Researcher: The target is a bacterial plasmid stabilization system protein: MKYQVKPIKPRLSEYLNRYNLFEKWEKAKNFLANDLSHPSLNFEKIILKSTVFYSFRIDKKYRGICVLNKGRMEIILFTNHYK

The starting nanobody is: QVQLQESGGGLVQAGGSLRLSCAASGRTFFLLAMGWFRQAPGKEREFVAAINRFGDSTYDADSVKGRFAISRDNAKNTVYLQMNSLKPEDTAVYYCAAKLNFDPINPESNVDYWGQGTQVTVSS

Structure prediction before any mutation:
């Protein structure tokens, strides 16, 4: 299944800049748009109160969190506290 | 699922301070908006304070504004309530709360998880 990744909000762009993650995010975004099963993503489901989230890796320390709806993907946040 | 455990309650003199802590289980704390509610005997539970998942916006009830401060530490899966200038009317059981869908217009709505509560007693 193929998803259109929505533009990330300014708060998320600021996060990527602060931690020098923008280039790694662009690479992960390309995999998200084309191949969710790519091993480097480690795409993983999280269920919380009947809401489905997905986690994906952008590097060794950092992951993105997203939701999927009707062929669209929205990035909710980035974190280094997902363990 | 998420379990919330409050600590830091106790007996304190009016004008004093306490810091409440709430530890969250699991690896989803960073997704949650966090808040504090309180319930005095014979009264309905009331909203005290909330903080969004990013930690950059806080909301306080009018009755505690300027005296209480909510904060969070995502590395420790913990939310705090710093209570200063305590008054006897602050006496209540304080509940940690978590919500996935925070509404800044109705910060007291849609609580998904509750803690067990911690007693705060403010003596004259």
């Amino acid at each position: 299944m193929k998803y259109q990744v929505k533009p990330i909000k300014p708060r998320l762009s600021e996060y990527l800049n602060r931690y020098n993650l923008f280039e790694k995010w662009e690479k992960a975004k390309n995999f998200l748009a084309n191949d969710l099963s790519h091993p480097s993503l480690n795409f993983e489901k999280i269920i919380l109160k009947s809401t489905v989230f997905y986690s994906f890796r952008i590097d060794k320390k950092y992951r993105g969190i997203c939701v999927l709806n009707k062929g669209r993907m929205e990035i909710i946040l980035f974190t280094n506290h997902y363990k | 699922q998420v379990q919330l455990q409050e600590s830091g309650g106790g007996l304190v003199q009016a004008g004093g301070s306490l810091r409440l802590s709430c530890a969250a289980s699991g690896r989803t704390f960073f997704l949650l908006a966090m808040g504090w509610f309180r319930q005095a005997p014979g009264k309905e539970r009331e909203f005290v304070a909330a903080i969004n998942r990013f930690g950059d916006s806080t909301y306080d009830a009018d009755s505690v504004k300027g005296r209480f401060a909510i904060s969070r530490d995502n590395a420790k899966n913990t939310v705090y309530l710093q209570m200063n200038s305590l008054k006897p009317e602050d006496t209540a059981v304080y509940y940690c709360a978590a919500k996935l869908n925070f509404d800044p217009i109705n910060p007291e709505s849609n609580v998904d998880y509750w803690g067990q509560g911690t007693q705060v007693t403010v003596s004259s």

Where does it sit?

Modeller: CDR1 covers a hydrophobic patch including target Leu48, Phe53, Ile65 and Leu77. CDR2 reaches target Arg11, and CDR3 lies along the target's Leu48–Thr51 loop. All structures and binding effects here are computed, not measured. Numbering is sequential along each chain. Substitutions are always in the binder, and each mutant is compared with the template, the best design so far.

Researcher: Thr28 touches target Leu48, and Leu31 touches Leu48 and Phe53. Is p.Thr28Val with p.Leu31Tyr likely to strengthen binding?

Modeller: No, predicted binding is far weaker, with no reliable pose. Tyrosine may crowd the patch, but the two effects are inseparable here.

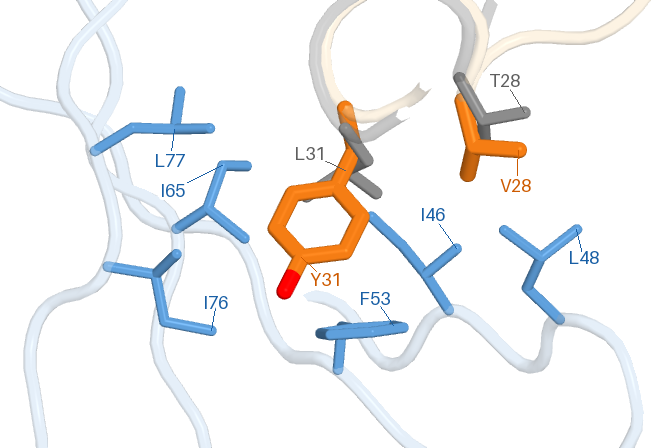
p.Thr28Val and p.Leu31Tyr by target Leu48 and Phe53, with old side chains gray, new ones orange and target residues blue. In every panel, a dashed line is a polar contact in that particular model; the text follows the consensus of the predictions, so the two can differ.

Researcher: Phe30 rests on target Ile65, Leu77, Thr79 and Tyr82, and Phe54 on Arg11. Is the p.Phe30Tyr, p.Phe54Leu mutant tighter or looser?

Modeller: Much looser in the prediction, and its placement is uncertain. Either a hydroxyl among hydrophobic groups or the loss of a ring against arginine could be responsible.

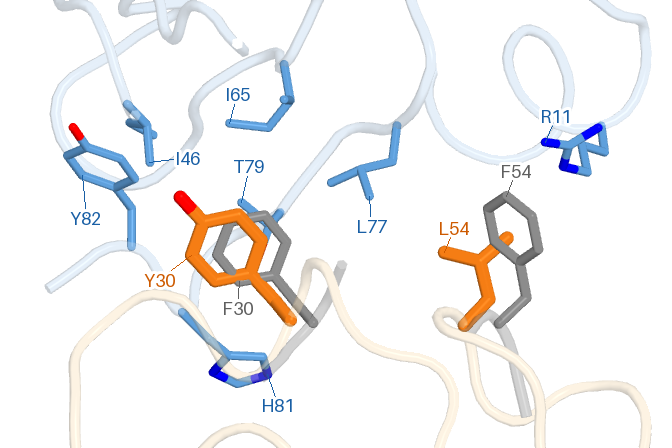
p.Phe30Tyr and p.Phe54Leu near target Arg11, Ile65 and Leu77.

Researcher: Arg27 forms a salt bridge with target Glu44 and touches Tyr82 and Lys83, while Thr28 meets Leu48. Good idea or bad for binding: p.Arg27Lys with p.Thr28Arg?

Modeller: Bad, predicted binding drops. Lys27 keeps only Lys83, Arg28 lies on Ile46 and Tyr82, and binder Leu100 leaves Thr51. The lost salt bridge may contribute.

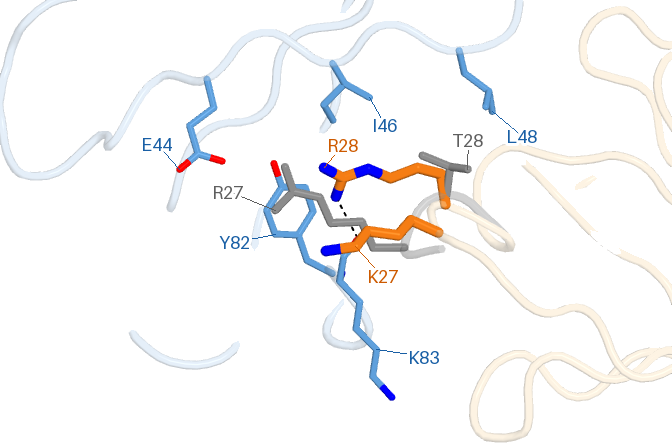
p.Arg27Lys and p.Thr28Arg near target Glu44, Ile46, Tyr82 and Lys83.

Researcher: Leu32 touches target Leu48, Asp56 pairs with Arg11, and Tyr113 contacts Leu48 and Lys49. Should p.Leu32Trp, p.Asp56Ser and p.Tyr113Trp strengthen binding?

Modeller: No, they probably weaken it greatly. No dependable complex emerges; added bulk or the missing charge might explain that.

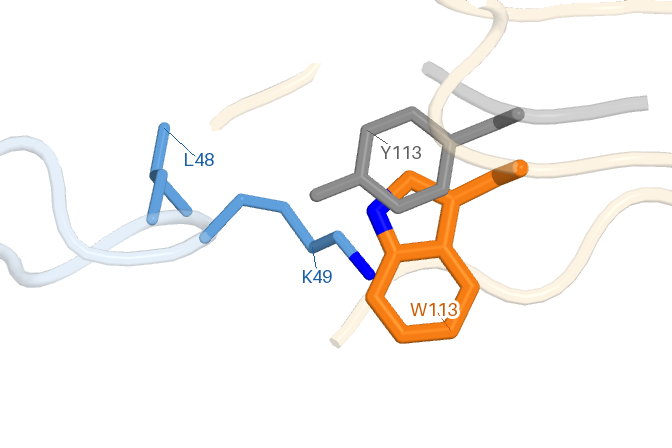
p.Tyr113Trp beside target Leu48 and Lys49.

Researcher: Phe30 sits on the target's patch, Phe54 on Arg11 and Asp112 against Lys49. Tighter or looser with p.Phe30Leu, p.Phe54Asn and p.Asp112Gln?

Modeller: Far looser, as modelled, without a settled pose. Two rings and a charge disappear together, so the cause is unresolved.

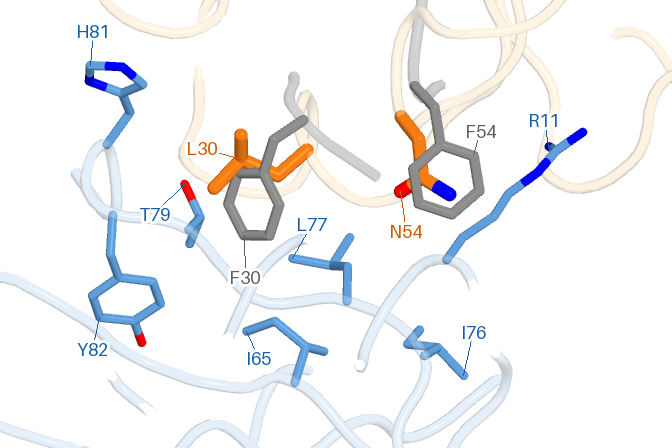
p.Phe30Leu and p.Phe54Asn near target Arg11, Leu77 and Tyr82.

Researcher: Leu31 contacts target Leu48 and Phe53. Is p.Leu31Ile good or bad for binding?

Modeller: Neither, predicted binding holds steady, so the template stays. Ile31 keeps both partners, as suits a similar hydrophobic side chain. CDR3 gains contact with target Lys49 and loses Thr51.

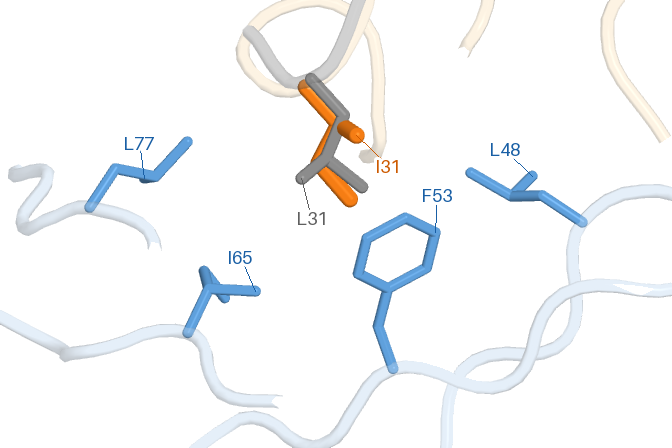
p.Leu31Ile beside target Leu48 and Phe53.

Researcher: Leu100 leans on target Thr51 and Phe53. Is p.Leu100Glu likely to strengthen binding?

Modeller: Yes, likely, and this becomes the template. Glu100 lies along target Leu48–Thr51, hydrogen bonding to the backbone of Lys49, Ser50 and Thr51 and to both hydroxyls. The loop's donors appear to cradle a carboxylate, something leucine cannot exploit. Binder Asn101 also bonds to Thr51, and Leu31 shifts from Leu48 toward Ile65.

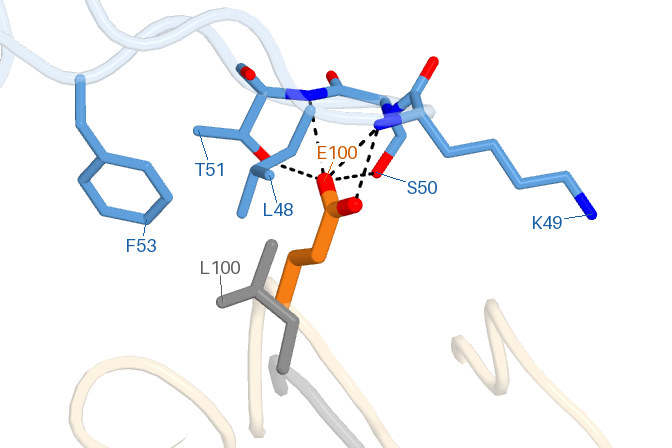
p.Leu100Glu at the target's Leu48–Thr51 loop.

Researcher: Phe54 now touches target Arg11 and Leu77. Is the p.Phe54Trp mutant tighter or looser?

Modeller: Neither, predicted affinity about matches the template, which stays. Trp54 keeps Arg11 but loses Leu77; either ring seems able to lie against arginine.

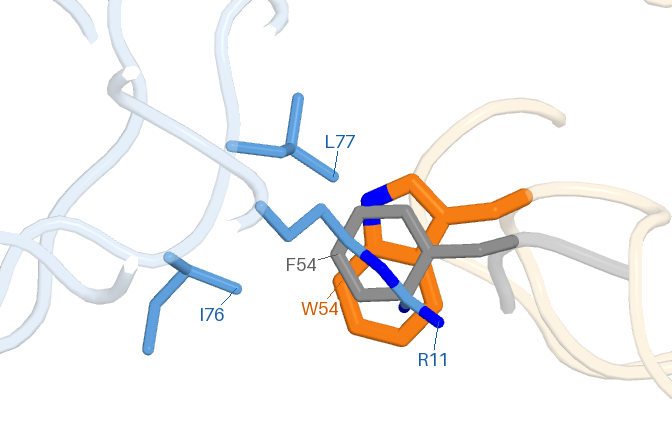
p.Phe54Trp near target Arg11 and Leu77.

Researcher: Phe30 occupies the target's patch, Phe54 meets Arg11 and Leu77, and Asn101 bonds to Thr51. Are p.Phe30Tyr, p.Phe54Glu and p.Asn101Asp a good idea?

Modeller: No, computed binding falls sharply, leaving no credible pose. Glutamate could in principle pair with Arg11, but nothing rescues this combination.

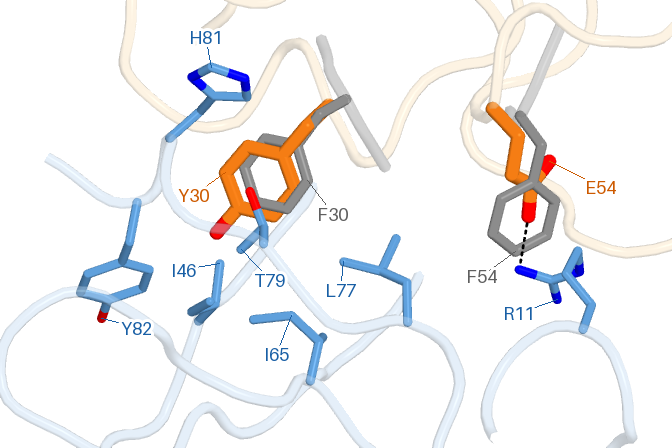
p.Phe30Tyr and p.Phe54Glu near target Arg11, Ile65 and Leu77.

Researcher: In this template Leu31 touches target Phe53 and Ile65. Is p.Leu31Ile likely to help here?

Modeller: No, it probably weakens binding severely, and the pose becomes unreliable. It was neutral before, so perhaps the shifted seat that accompanies Glu100 suits isoleucine's branching less.

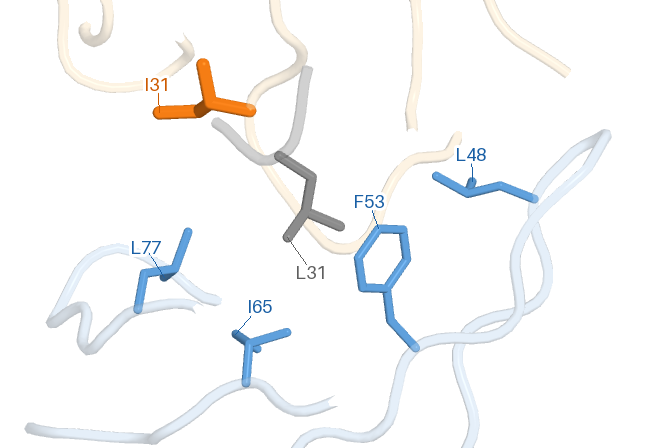
p.Leu31Ile laid onto the earlier design's pose, near target Phe53 and Ile65.

Researcher: Leu32 grazes target Leu48, Glu100 grips the loop, and Asp112 hydrogen bonds to Lys49 and Ser50. Tighter or looser with p.Leu32Tyr, p.Glu100Leu and p.Asp112Gly?

Modeller: Predicted to be far looser, with no clear placement. Stripping both carboxylates from the loop is a plausible cause, though Tyr32 may contribute.

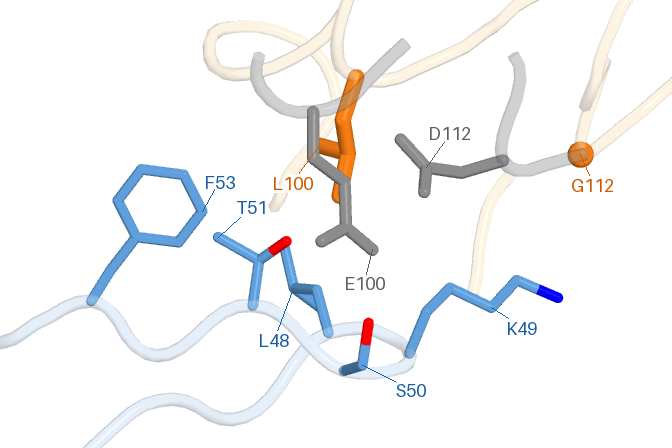
p.Glu100Leu and p.Asp112Gly by target Lys49, Ser50 and Thr51.

Researcher: Thr28 touches target Leu48, Phe54 touches Arg11 and Leu77, and Ile105 has no lasting contact. Good or bad: p.Thr28Phe, p.Phe54Trp and p.Ile105Val?

Modeller: Good, predicted affinity rises greatly, and all three enter the template. Phe28 spans target Ile46, Leu48 and Tyr82, while Phe30 loses Tyr82. Trp54 contacts Arg11 and Ile76, bonding to the latter's backbone. Val105 stays clear. Trp54 alone was neutral, so Phe28's wider hydrophobic coverage may matter, but it is never isolated.

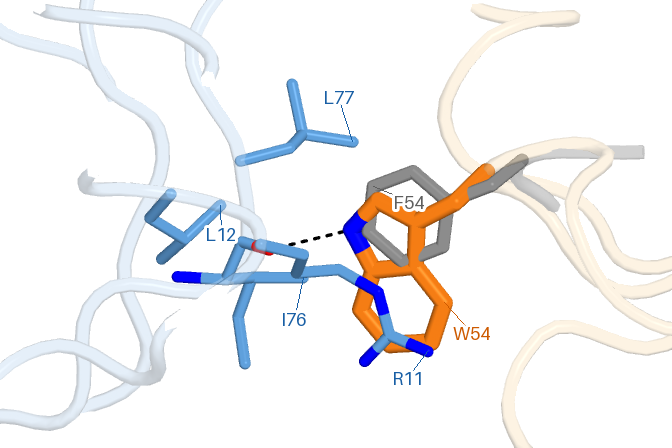
p.Phe54Trp beside target Arg11 and Ile76.

Researcher: Arg27 bonds to the backbone of target Lys83, Trp54 holds Arg11 and Ile76, and Asp112 bonds to Lys49 and Ser50. Should p.Arg27Asn, p.Trp54Asn and p.Asp112Asn strengthen binding?

Modeller: No, expected binding is much weaker. Asn112 preserves the hydrogen bonds, but Asn27 and Asn54 lose steady contact, suggesting they are too short to reach.

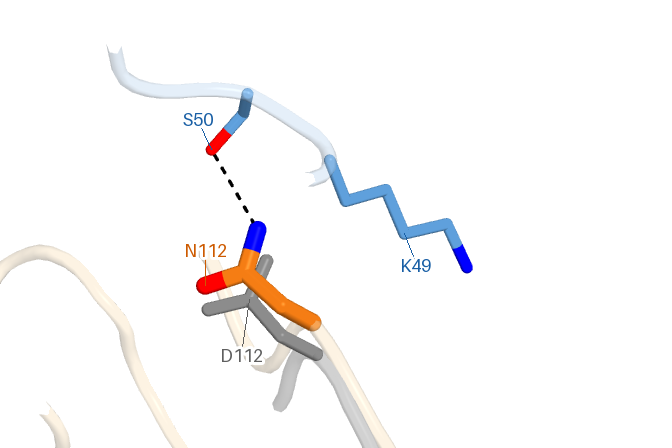
p.Asp112Asn beside target Lys49 and Ser50.

Researcher: Leu31 now contacts target Phe53, Ile65 and Leu77. Is the p.Leu31Tyr mutant tighter or looser?

Modeller: Far looser by prediction, with no trustworthy pose. Tyrosine acts alone here, and is probably too large or polar for this hydrophobic spot.

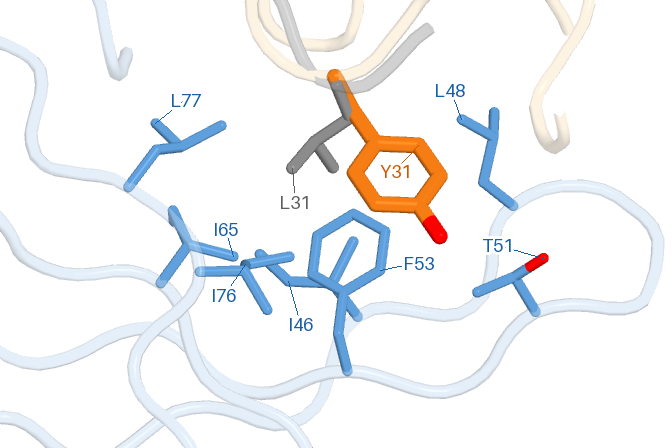
p.Leu31Tyr among target Phe53, Ile65 and Leu77.

Researcher: Leu31 has those same partners, and Ala33 has no steady ones. Is p.Leu31Ile with p.Ala33Asn good or bad for binding?

Modeller: Good, modelled affinity rises, and both join the template. Ile31 settles on target Ile46, Leu48 and Phe53. Binder Phe30 regains Tyr82, Asn74 meets His81, and Glu100 adds Phe53. Asn33 stays off the target, though it might reshape CDR1. Given isoleucine's earlier results, its fit seems to depend on its neighbours.

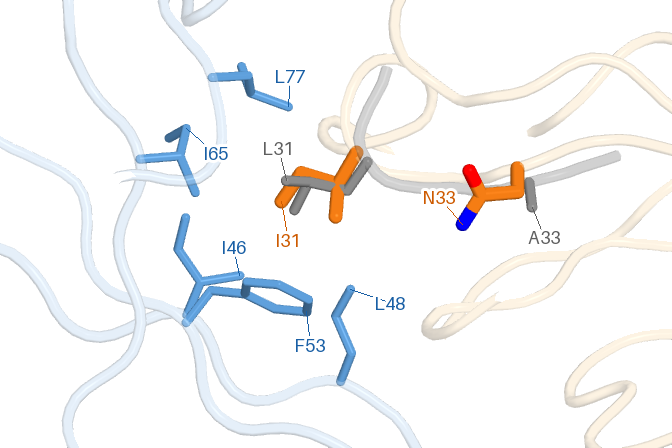
p.Leu31Ile and p.Ala33Asn near target Ile46, Leu48 and Phe53.

Researcher: Phe30 touches target Ile65, Leu77, Thr79, His81 and Tyr82. Is p.Phe30Tyr alone likely to strengthen binding?

Modeller: No, it probably weakens it greatly, so Phe30 stays. Tyr30 keeps the same partners, though binder Ile31 loses Ile46 and Asn74 loses His81. Contacts hardly explain so large a drop; burying the hydroxyl may be costly.

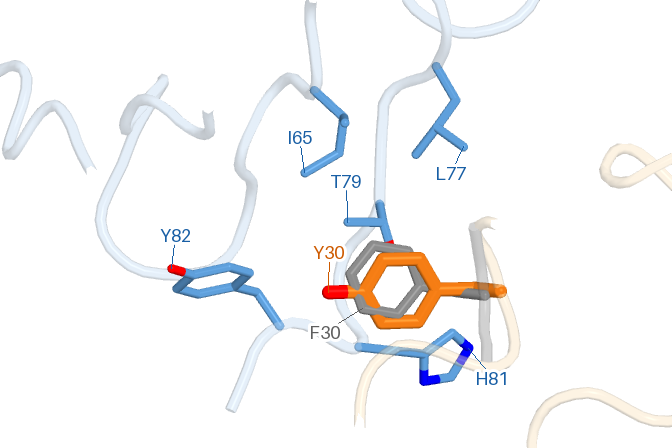
p.Phe30Tyr among target Ile65, Leu77, Thr79, His81 and Tyr82.

Researcher: Which design is best overall?

Modeller: The template carrying p.Thr28Phe, p.Leu31Ile, p.Ala33Asn, p.Phe54Trp, p.Leu100Glu and p.Ile105Val. It has a confidently modelled interface and far better predicted binding than the start: QVQLQESGGGLVQAGGSLRLSCAASGRFFFILNMGWFRQAPGKEREFVAAINRWGDSTYDADSVKGRFAISRDNAKNTVYLQMNSLKPEDTAVYYCAAKENFDPVNPESNVDYWGQGTQVTVSS

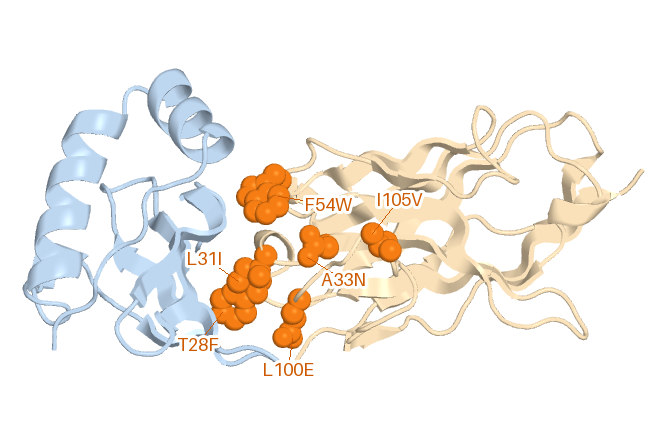
The final complex, target pale blue and binder pale orange, with changed side chains as orange spheres.

Researcher: What does this target want from a binder?

Modeller: The predictions favor hydrophobic CDR1 side chains on its patch: phenylalanine at binder positions 28 and 30, and leucine or isoleucine at 31, depending on context. The target's Lys49–Thr51 loop suits hydrogen bond acceptors, most clearly Glu100, supported by Asn101, Asp112 and Tyr113. Near target Arg11, they favor an aromatic ring at 54, with Asp56 supplying a salt bridge. Binder Arg27 reaches the target's C-terminal backbone.

They argue against tyrosine at 30 or 31, each harmful alone. Replacing Arg27, removing the ring at 54 or enlarging Leu32 also accompanies weaker predicted binding, though only in combinations, so those warnings are less certain.